Mutating a minibinder against holo-[acyl-carrier-protein] synthase

The target is holo-[acyl-carrier-protein] synthase from Eubacteriales.

Target sequence: MIIGIGVDMCSISRMEKLVDNNRFVERIFTSDEKTYAESRGVFKVSSLAAMFAAKEAFMKAIGTGIGPVPFKDIQIIHNELGKPYFVLHGKAEDILKQLGGESTHLSISHEGDIAIAFVVLEGNREL

Starting binder sequence: RATARSLRRALRRVERDPSLENVARFENLALELVQQGDMTPEVTRLIVQHLRFMDEVWARERPV

The two are predicted to dock like this:
Amino acid sequence: MIIGIGVDMCSISRMEKLVDNNRFVERIFTSDEKTYAESRGVFKVSSLAAMFAAKEAFMKAIGTGIGPVPFKDIQIIHNELGKPYFVLHGKAEDILKQLGGESTHLSISHEGDIAIAFVVLEGNREL
Amino acid sequence: RATARSLRRALRRVERDPSLENVARFENLALELVQQGDMTPEVTRLIVQHLRFMDEVWARERPV
């Protein structure tokens, strides 16, 4: 069953300004995510914007009653076809388990200057 | 206010034209329904249908 939903948007042009701040980048992105973004060449900043929107959407999906988790606990990886998925660590993983969550769904779209992330948390039903 | 009918209508728009505007409208309505506590079996089915459809759109727009 669905136990949480989050939606967030991130401006790519705004992210372009934010990535000049090393404290911001080091707080938000894992080394693997930075390496992935670098591999994207001209799409580096749009990839960072999409991953940031995904992390924000995940935080919204777990709800305000749980409180924020470190952004680096919410890792986005990409499969061989480039499809994004969550890998959760630390507090993010623990909170998902506490909520009864067993799987995550991530959908990312972009057009022009905006990336949007849609996160759905699903709990396992024993049937 | 968000309803299952409005969500169903928004999904049809996404399926005809998955523009960012139409996708965002559906996804924000789905969020609003969760915030209202209006998670019915129909709302759940529409959300799952949207996720499946968006995976297909992504596959078409991301050739190897």

Every structure and every effect on binding described here comes from computation rather than from measurement.

1. What does H50F, in helix 3, do to the starting binder, our initial baseline? Result: Predicted affinity falls sharply. Binder H50 rests against target F118, whereas the variant has no reliable bound position. Phenylalanine keeps a ring, so histidine's polarity or smaller size may matter.

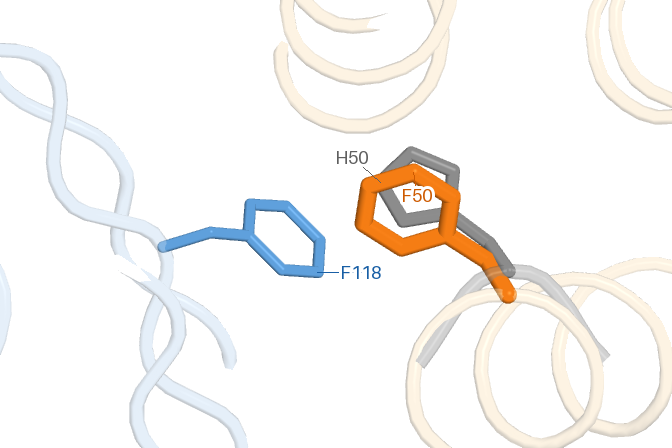
H50F beside target F118, with the old side chain gray, the new one orange and the target blue. Throughout, dashed lines are the polar contacts of just the one model drawn; some don't hold up in repeat predictions, and the text doesn't count them.

2. How does the binder fare with E27F and N28E in helix 2 and W58Y in helix 3? Result: It is a far poorer predicted binder. In the baseline, E27 meets target V7 and F118, N28 grazes target V7 and M9, and W58 lies against target G82 and K83. The variant cannot be placed reliably, and no single mutation can be blamed.

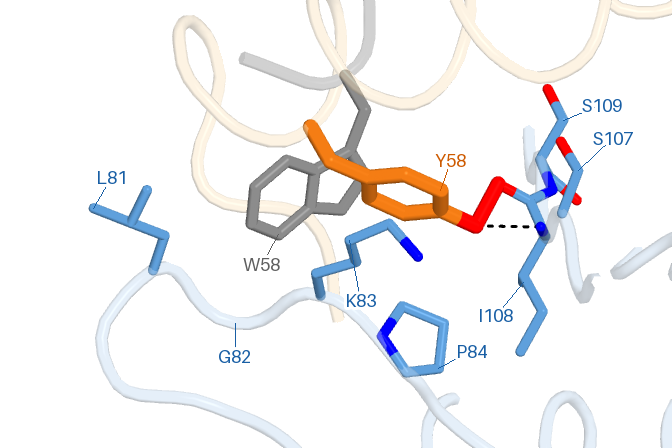
W58Y with target residues including G82, K83 and P84.

3. What follows from L20M, L31F and V34T, all in helix 2? Result: Predicted binding is much weaker. Binder L20 nestles among target S109, H110, E111, I114 and I116, while binder L31 and V34 share target I5. No dependable complex emerges. The new shapes may fit these patches poorly, but their effects are inseparable.

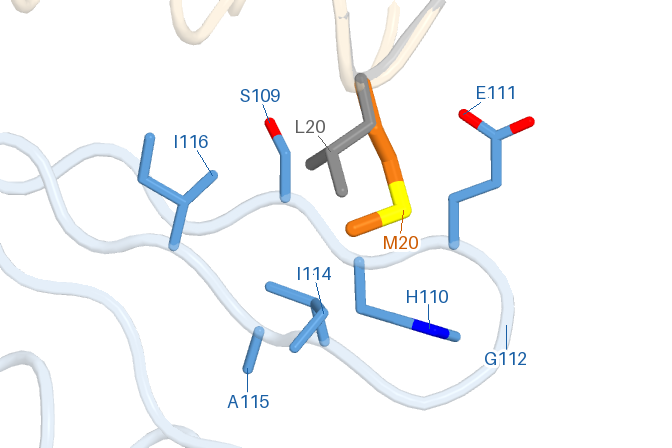
L20M laid onto the earlier pose, near target H110, I114 and I116.

4. What is the effect of E21Q and E27D in helix 2 with M39K in the following loop? Result: Together they are expected to reduce affinity. Binder Q21 loses a glancing contact with target E111, and D27 still meets target V7 and F118. Binder K39 trades methionine's packing on target I2 for a hydrogen bond to its backbone and lies near target R125, so repulsion between positive charges may contribute.

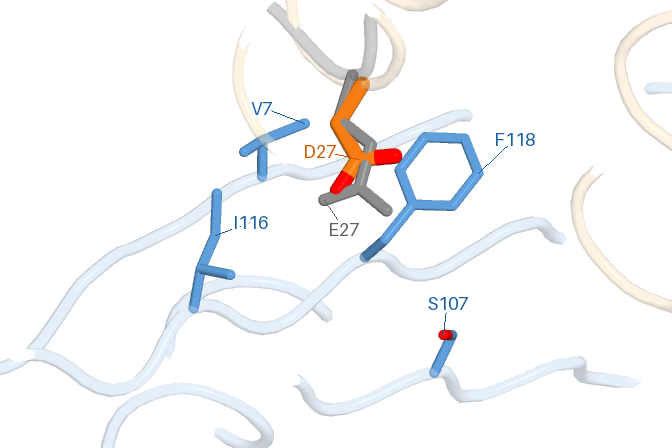
E27D with target V7, S107, I116 and F118.

5. What happens when helix 2 takes L20E, E21G and A30H? Result: Predicted affinity drops steeply. The variant finds no convincing placement. Possible causes include a charge replacing leucine beside target E111, a glycine loosening the helix, and a histidine crowding target F118 where binder A30 fits.

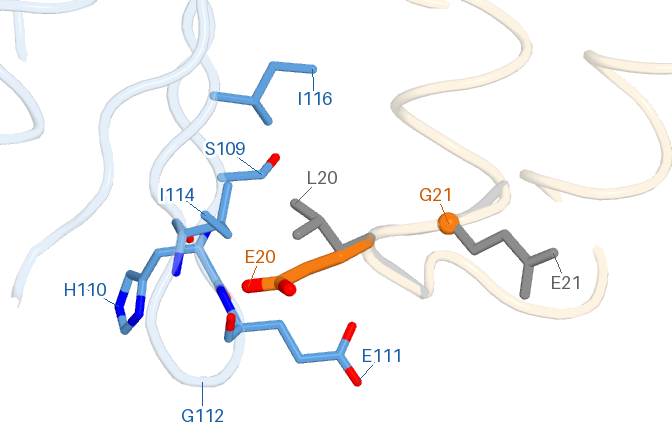
L20E and E21G laid onto the earlier pose, near target E111, I114 and I116.

6. How does L20G alone compare with the baseline? Result: The variant is expected to be a much weaker binder. Its bound position is uncertain. Glycine could still supply L20's backbone hydrogen bond to target E111, so the loss probably reflects missing side-chain packing or a less stable helix.

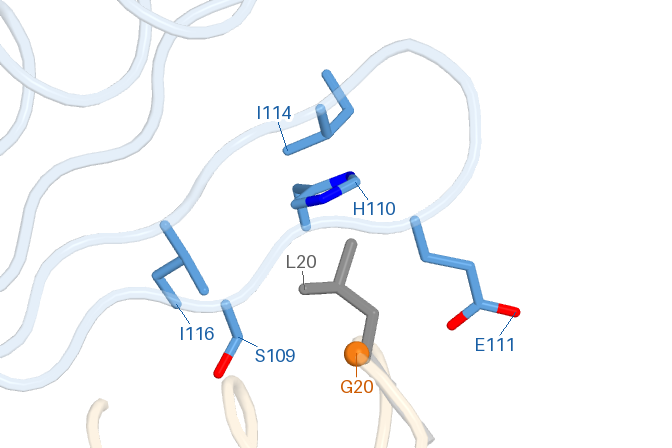
L20G laid onto the earlier pose, with target S109, H110, E111, I114 and I116.

7. What does M54N in helix 3 do? Result: It is expected to reduce affinity greatly. Binder M54 only brushes target S107 and S109, yet the variant has no trustworthy bound structure. These light contacts do not explain so large an effect.

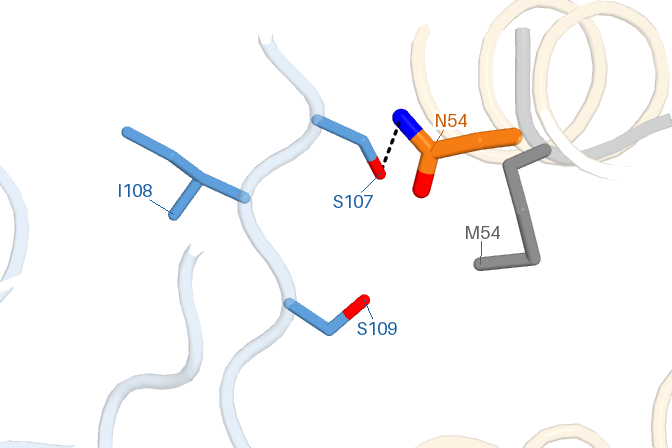
M54N with target S107, I108 and S109.

8. And L51N, in the same helix? Result: Predicted binding is far weaker. Binder L51 sits against target H105, F118 and V120, and the variant cannot be positioned with confidence. Polar asparagine presumably covers this largely nonpolar patch poorly.

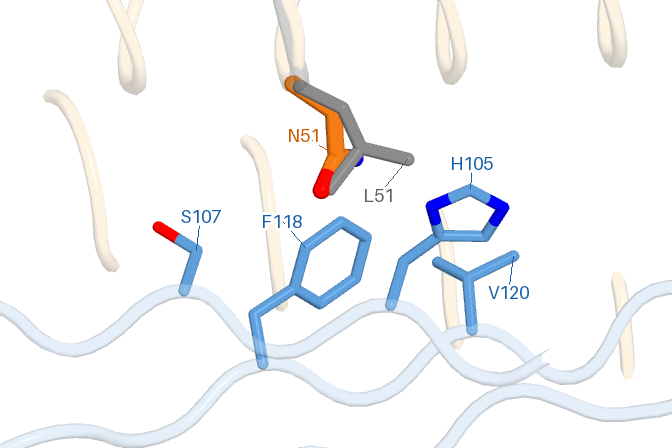
L51N laid onto the earlier pose, near target H105, F118 and V120.

9. What comes of pairing L20G with E27M? Result: The pair makes a much poorer predicted binder. No reliable complex shows how binder M27 would meet target V7 and F118. L20G produces a large loss alone, so this trial says little about methionine.

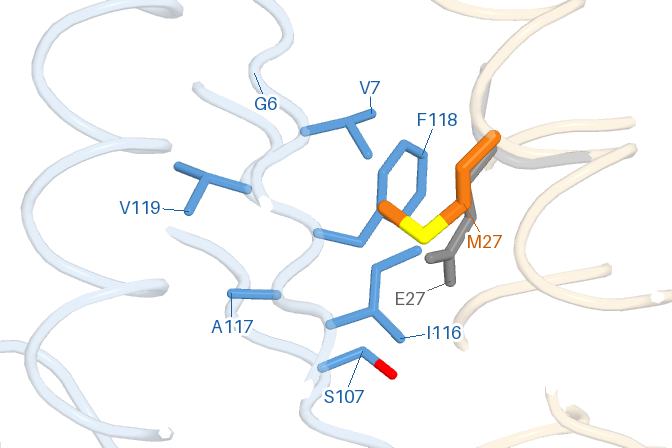
E27M laid onto the earlier pose, near target V7, I116 and F118.

10. How do L20R, A30V and D55A act together? Result: Predicted affinity falls a long way. The variant has no settled position. Arginine brings charge to L20's packing site, valine adds bulk by target F118, and alanine removes the salt bridge from helix 3 to target K83. Any of these could contribute.

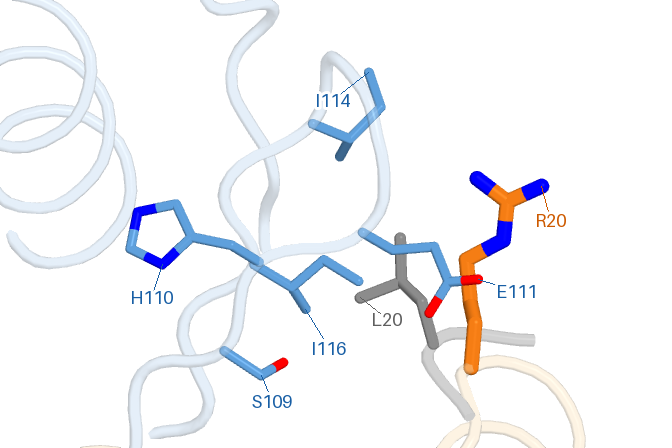
L20R with target S109, H110, E111, I114 and I116.

11. What about A30Y and L31F with V64D at the binder's C-terminus? Result: Predicted binding is much weaker. Binder A30 faces target F118, L31 faces target I5 and V7, and V64 has no lasting partner. Two new rings may crowd the helix 2 face, though there is no dependable complex to confirm it.

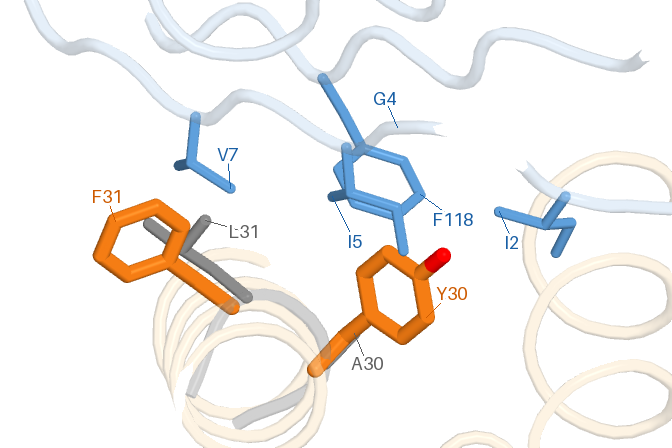
A30Y and L31F laid onto the earlier pose, near target I5, V7 and F118.

12. With the starting binder still the baseline, what do L31A and V64F do? Result: They are expected to enhance affinity, and both join the baseline. Binder A31 keeps target I5 but loses V7, while the backbone of F64 gains a hydrogen bond to target R40. Anchoring the tail may outweigh the lost packing, but neither mutation is tested alone.

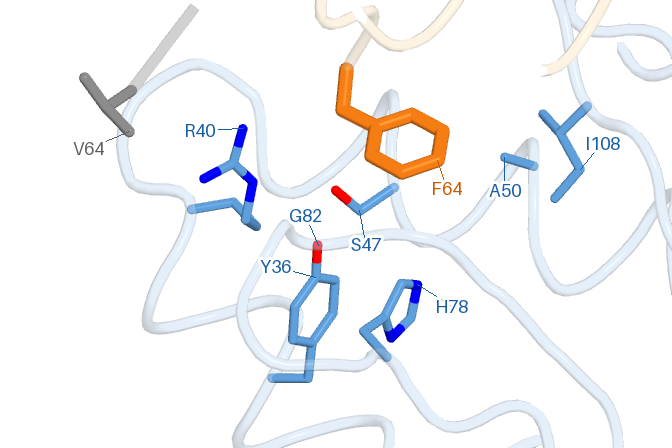
V64F with the old binder laid onto the new pose, near target Y36, R40 and A50.

13. How does E21M in helix 2 change matters? Result: Predicted affinity rises, and M21 is carried forward. Both side chains only graze target E111, but binder F64 now also rests against target S46 and H110. Removing a negative charge near E111 may help. Trials 4 and 5 also remove it, though their other mutations could mask a benefit.

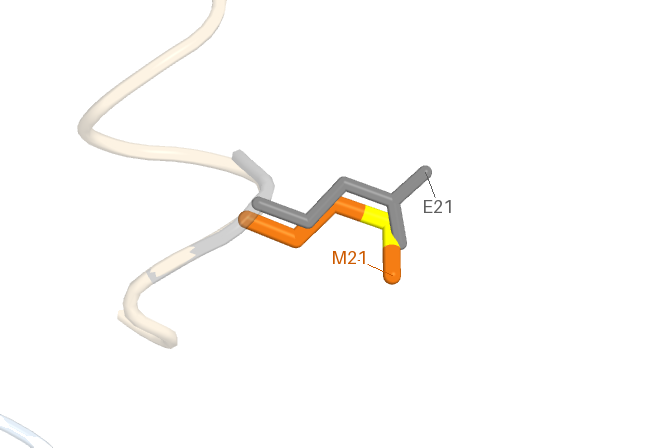
E21M, with no target residue close enough to be drawn.

14. What happens with A24R in helix 2 and L51R in helix 3? Result: The variant is expected to be a far weaker binder and is dropped. Binder A24 lightly touches target M9 and I116, and L51 covers the patch around target F118. Long, charged arginines probably suit these nonpolar surfaces poorly, but the bound position is uncertain and their effects cannot be separated.

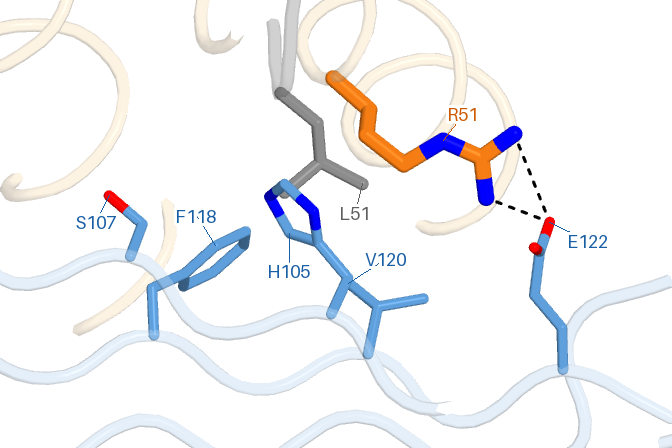
L51R with target residues including H105, F118 and V120.

15. What does N28F in helix 2 bring? Result: Predicted binding is weaker, so N28 stays. Asparagine only skims target V7, whereas phenylalanine lies against both V7 and M9. The contacts do not explain the loss, and added packing evidently guarantees no gain.

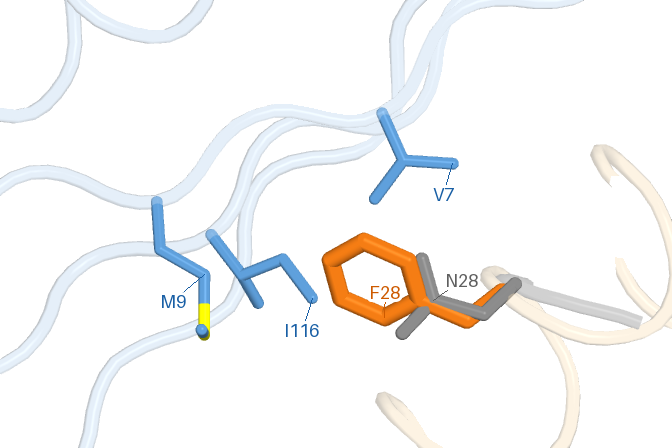
N28F with target V7, M9 and I116.

16. How does the combination of M21R, A31L and V34Y fare? Result: It is a better predicted binder and becomes the baseline. Binder R21 still just brushes target E111, and L31 regains target V7. Where V34 reaches only target I5, Y34 spans I2 through I5 and hydrogen-bonds to the backbone of I3. Binder E27 meanwhile loses target V7. Tyrosine's wider coverage of the strand plausibly helps, though its contribution is not isolated.

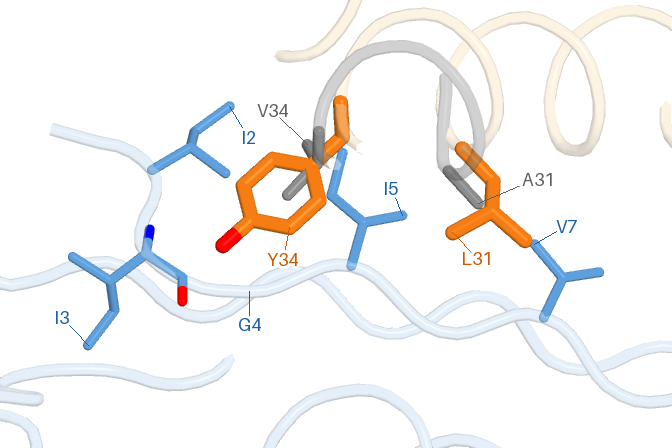
V34Y and A31L with target I2, I3, G4, I5 and V7.

17. What does E27M do by itself? Result: Predicted affinity is about the same, so E27 stays. Methionine keeps target F118 and adds V7 and I116. Elsewhere, binder F26 reaches target F118, I47 reaches target V120, and the backbone of P63 hydrogen-bonds to target R40. These additions bring no clear advantage.

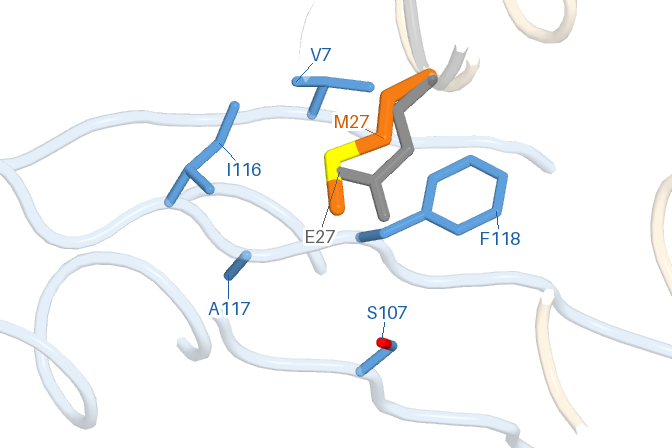
E27M with target residues including V7, I116 and F118.

18. What is the effect of E27D with Y34W? Result: Predicted binding is essentially unchanged, and neither is kept. Binder D27 adds target V7 and I116, and binder F26 reaches target F118. Tryptophan covers the same stretch as tyrosine but lacks the hydrogen bond to target I3. That bond may be dispensable, or gains and losses may cancel.

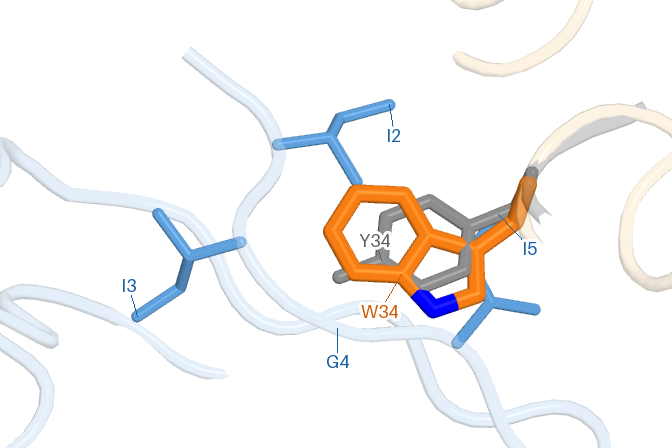
Y34W with target I2, I3, G4 and I5.

19. How does I47V in helix 3 compare? Result: Predicted affinity holds roughly steady, and the baseline stands. Valine retains target I2 and F118 and adds V120, while binder M39 gains target I5. A slightly smaller branched side chain appears to serve equally well.

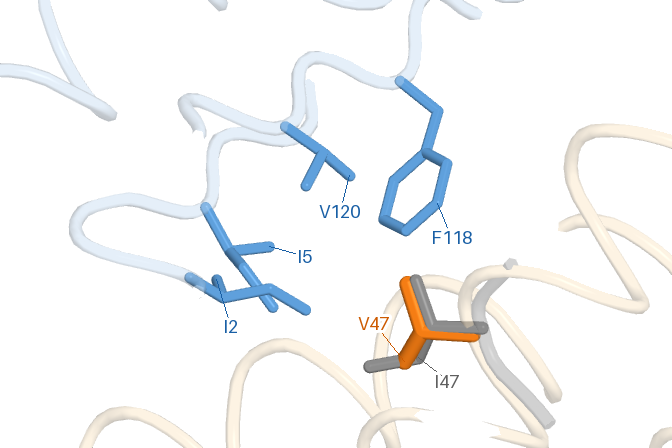
I47V with target I2, I5, F118 and V120.

The best design is the baseline from trial 16. It differs from the start by E21R, V34Y and V64F and is expected to be a far stronger binder.

Final binder sequence: RATARSLRRALRRVERDPSLRNVARFENLALELYQQGDMTPEVTRLIVQHLRFMDEVWARERPF

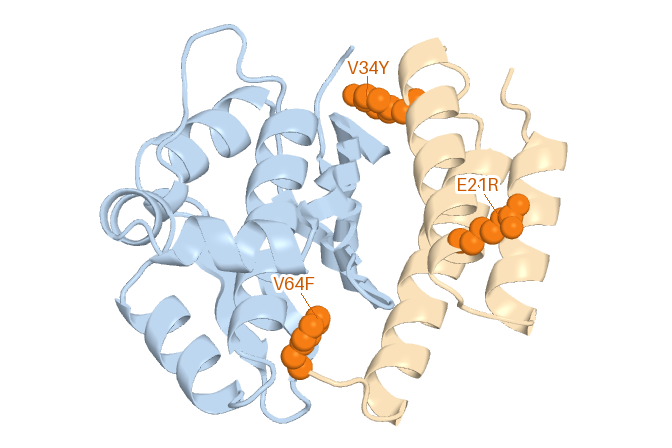
The final complex, with the target pale blue, the binder pale orange and side chains that differ from the start as orange spheres.

For this target, the predictions favor mostly nonpolar coverage of its strands. Single mutations give the clearest support to binder L20 against the target's S109 to I116 region, H50 against target F118, L51 against target H105, F118 and V120, and M54 despite its light contacts. Binder A30, L31, M39, T44 and I47 fill out this face, while D55 and W58 meet target K83 through a salt bridge and ring packing, respectively.

The favored design also has an aromatic residue at position 34 along target I2 to I5, and no negative charge at position 21. Its terminal F64 lies against target F43, S46, A50 and H110, and its backbone there hydrogen-bonds to target Y36. Support for both aromatics comes from combined mutations. Position 27 tolerates methionine, and position 47 tolerates valine.

The predictions argue against glycine at binder position 20, phenylalanine at 28 or 50, and asparagine at 51 or 54. With less certainty, because other mutations accompany them, they also disfavor charge at 20, 24, 39 or 51, larger side chains at 30, and phenylalanine at 31.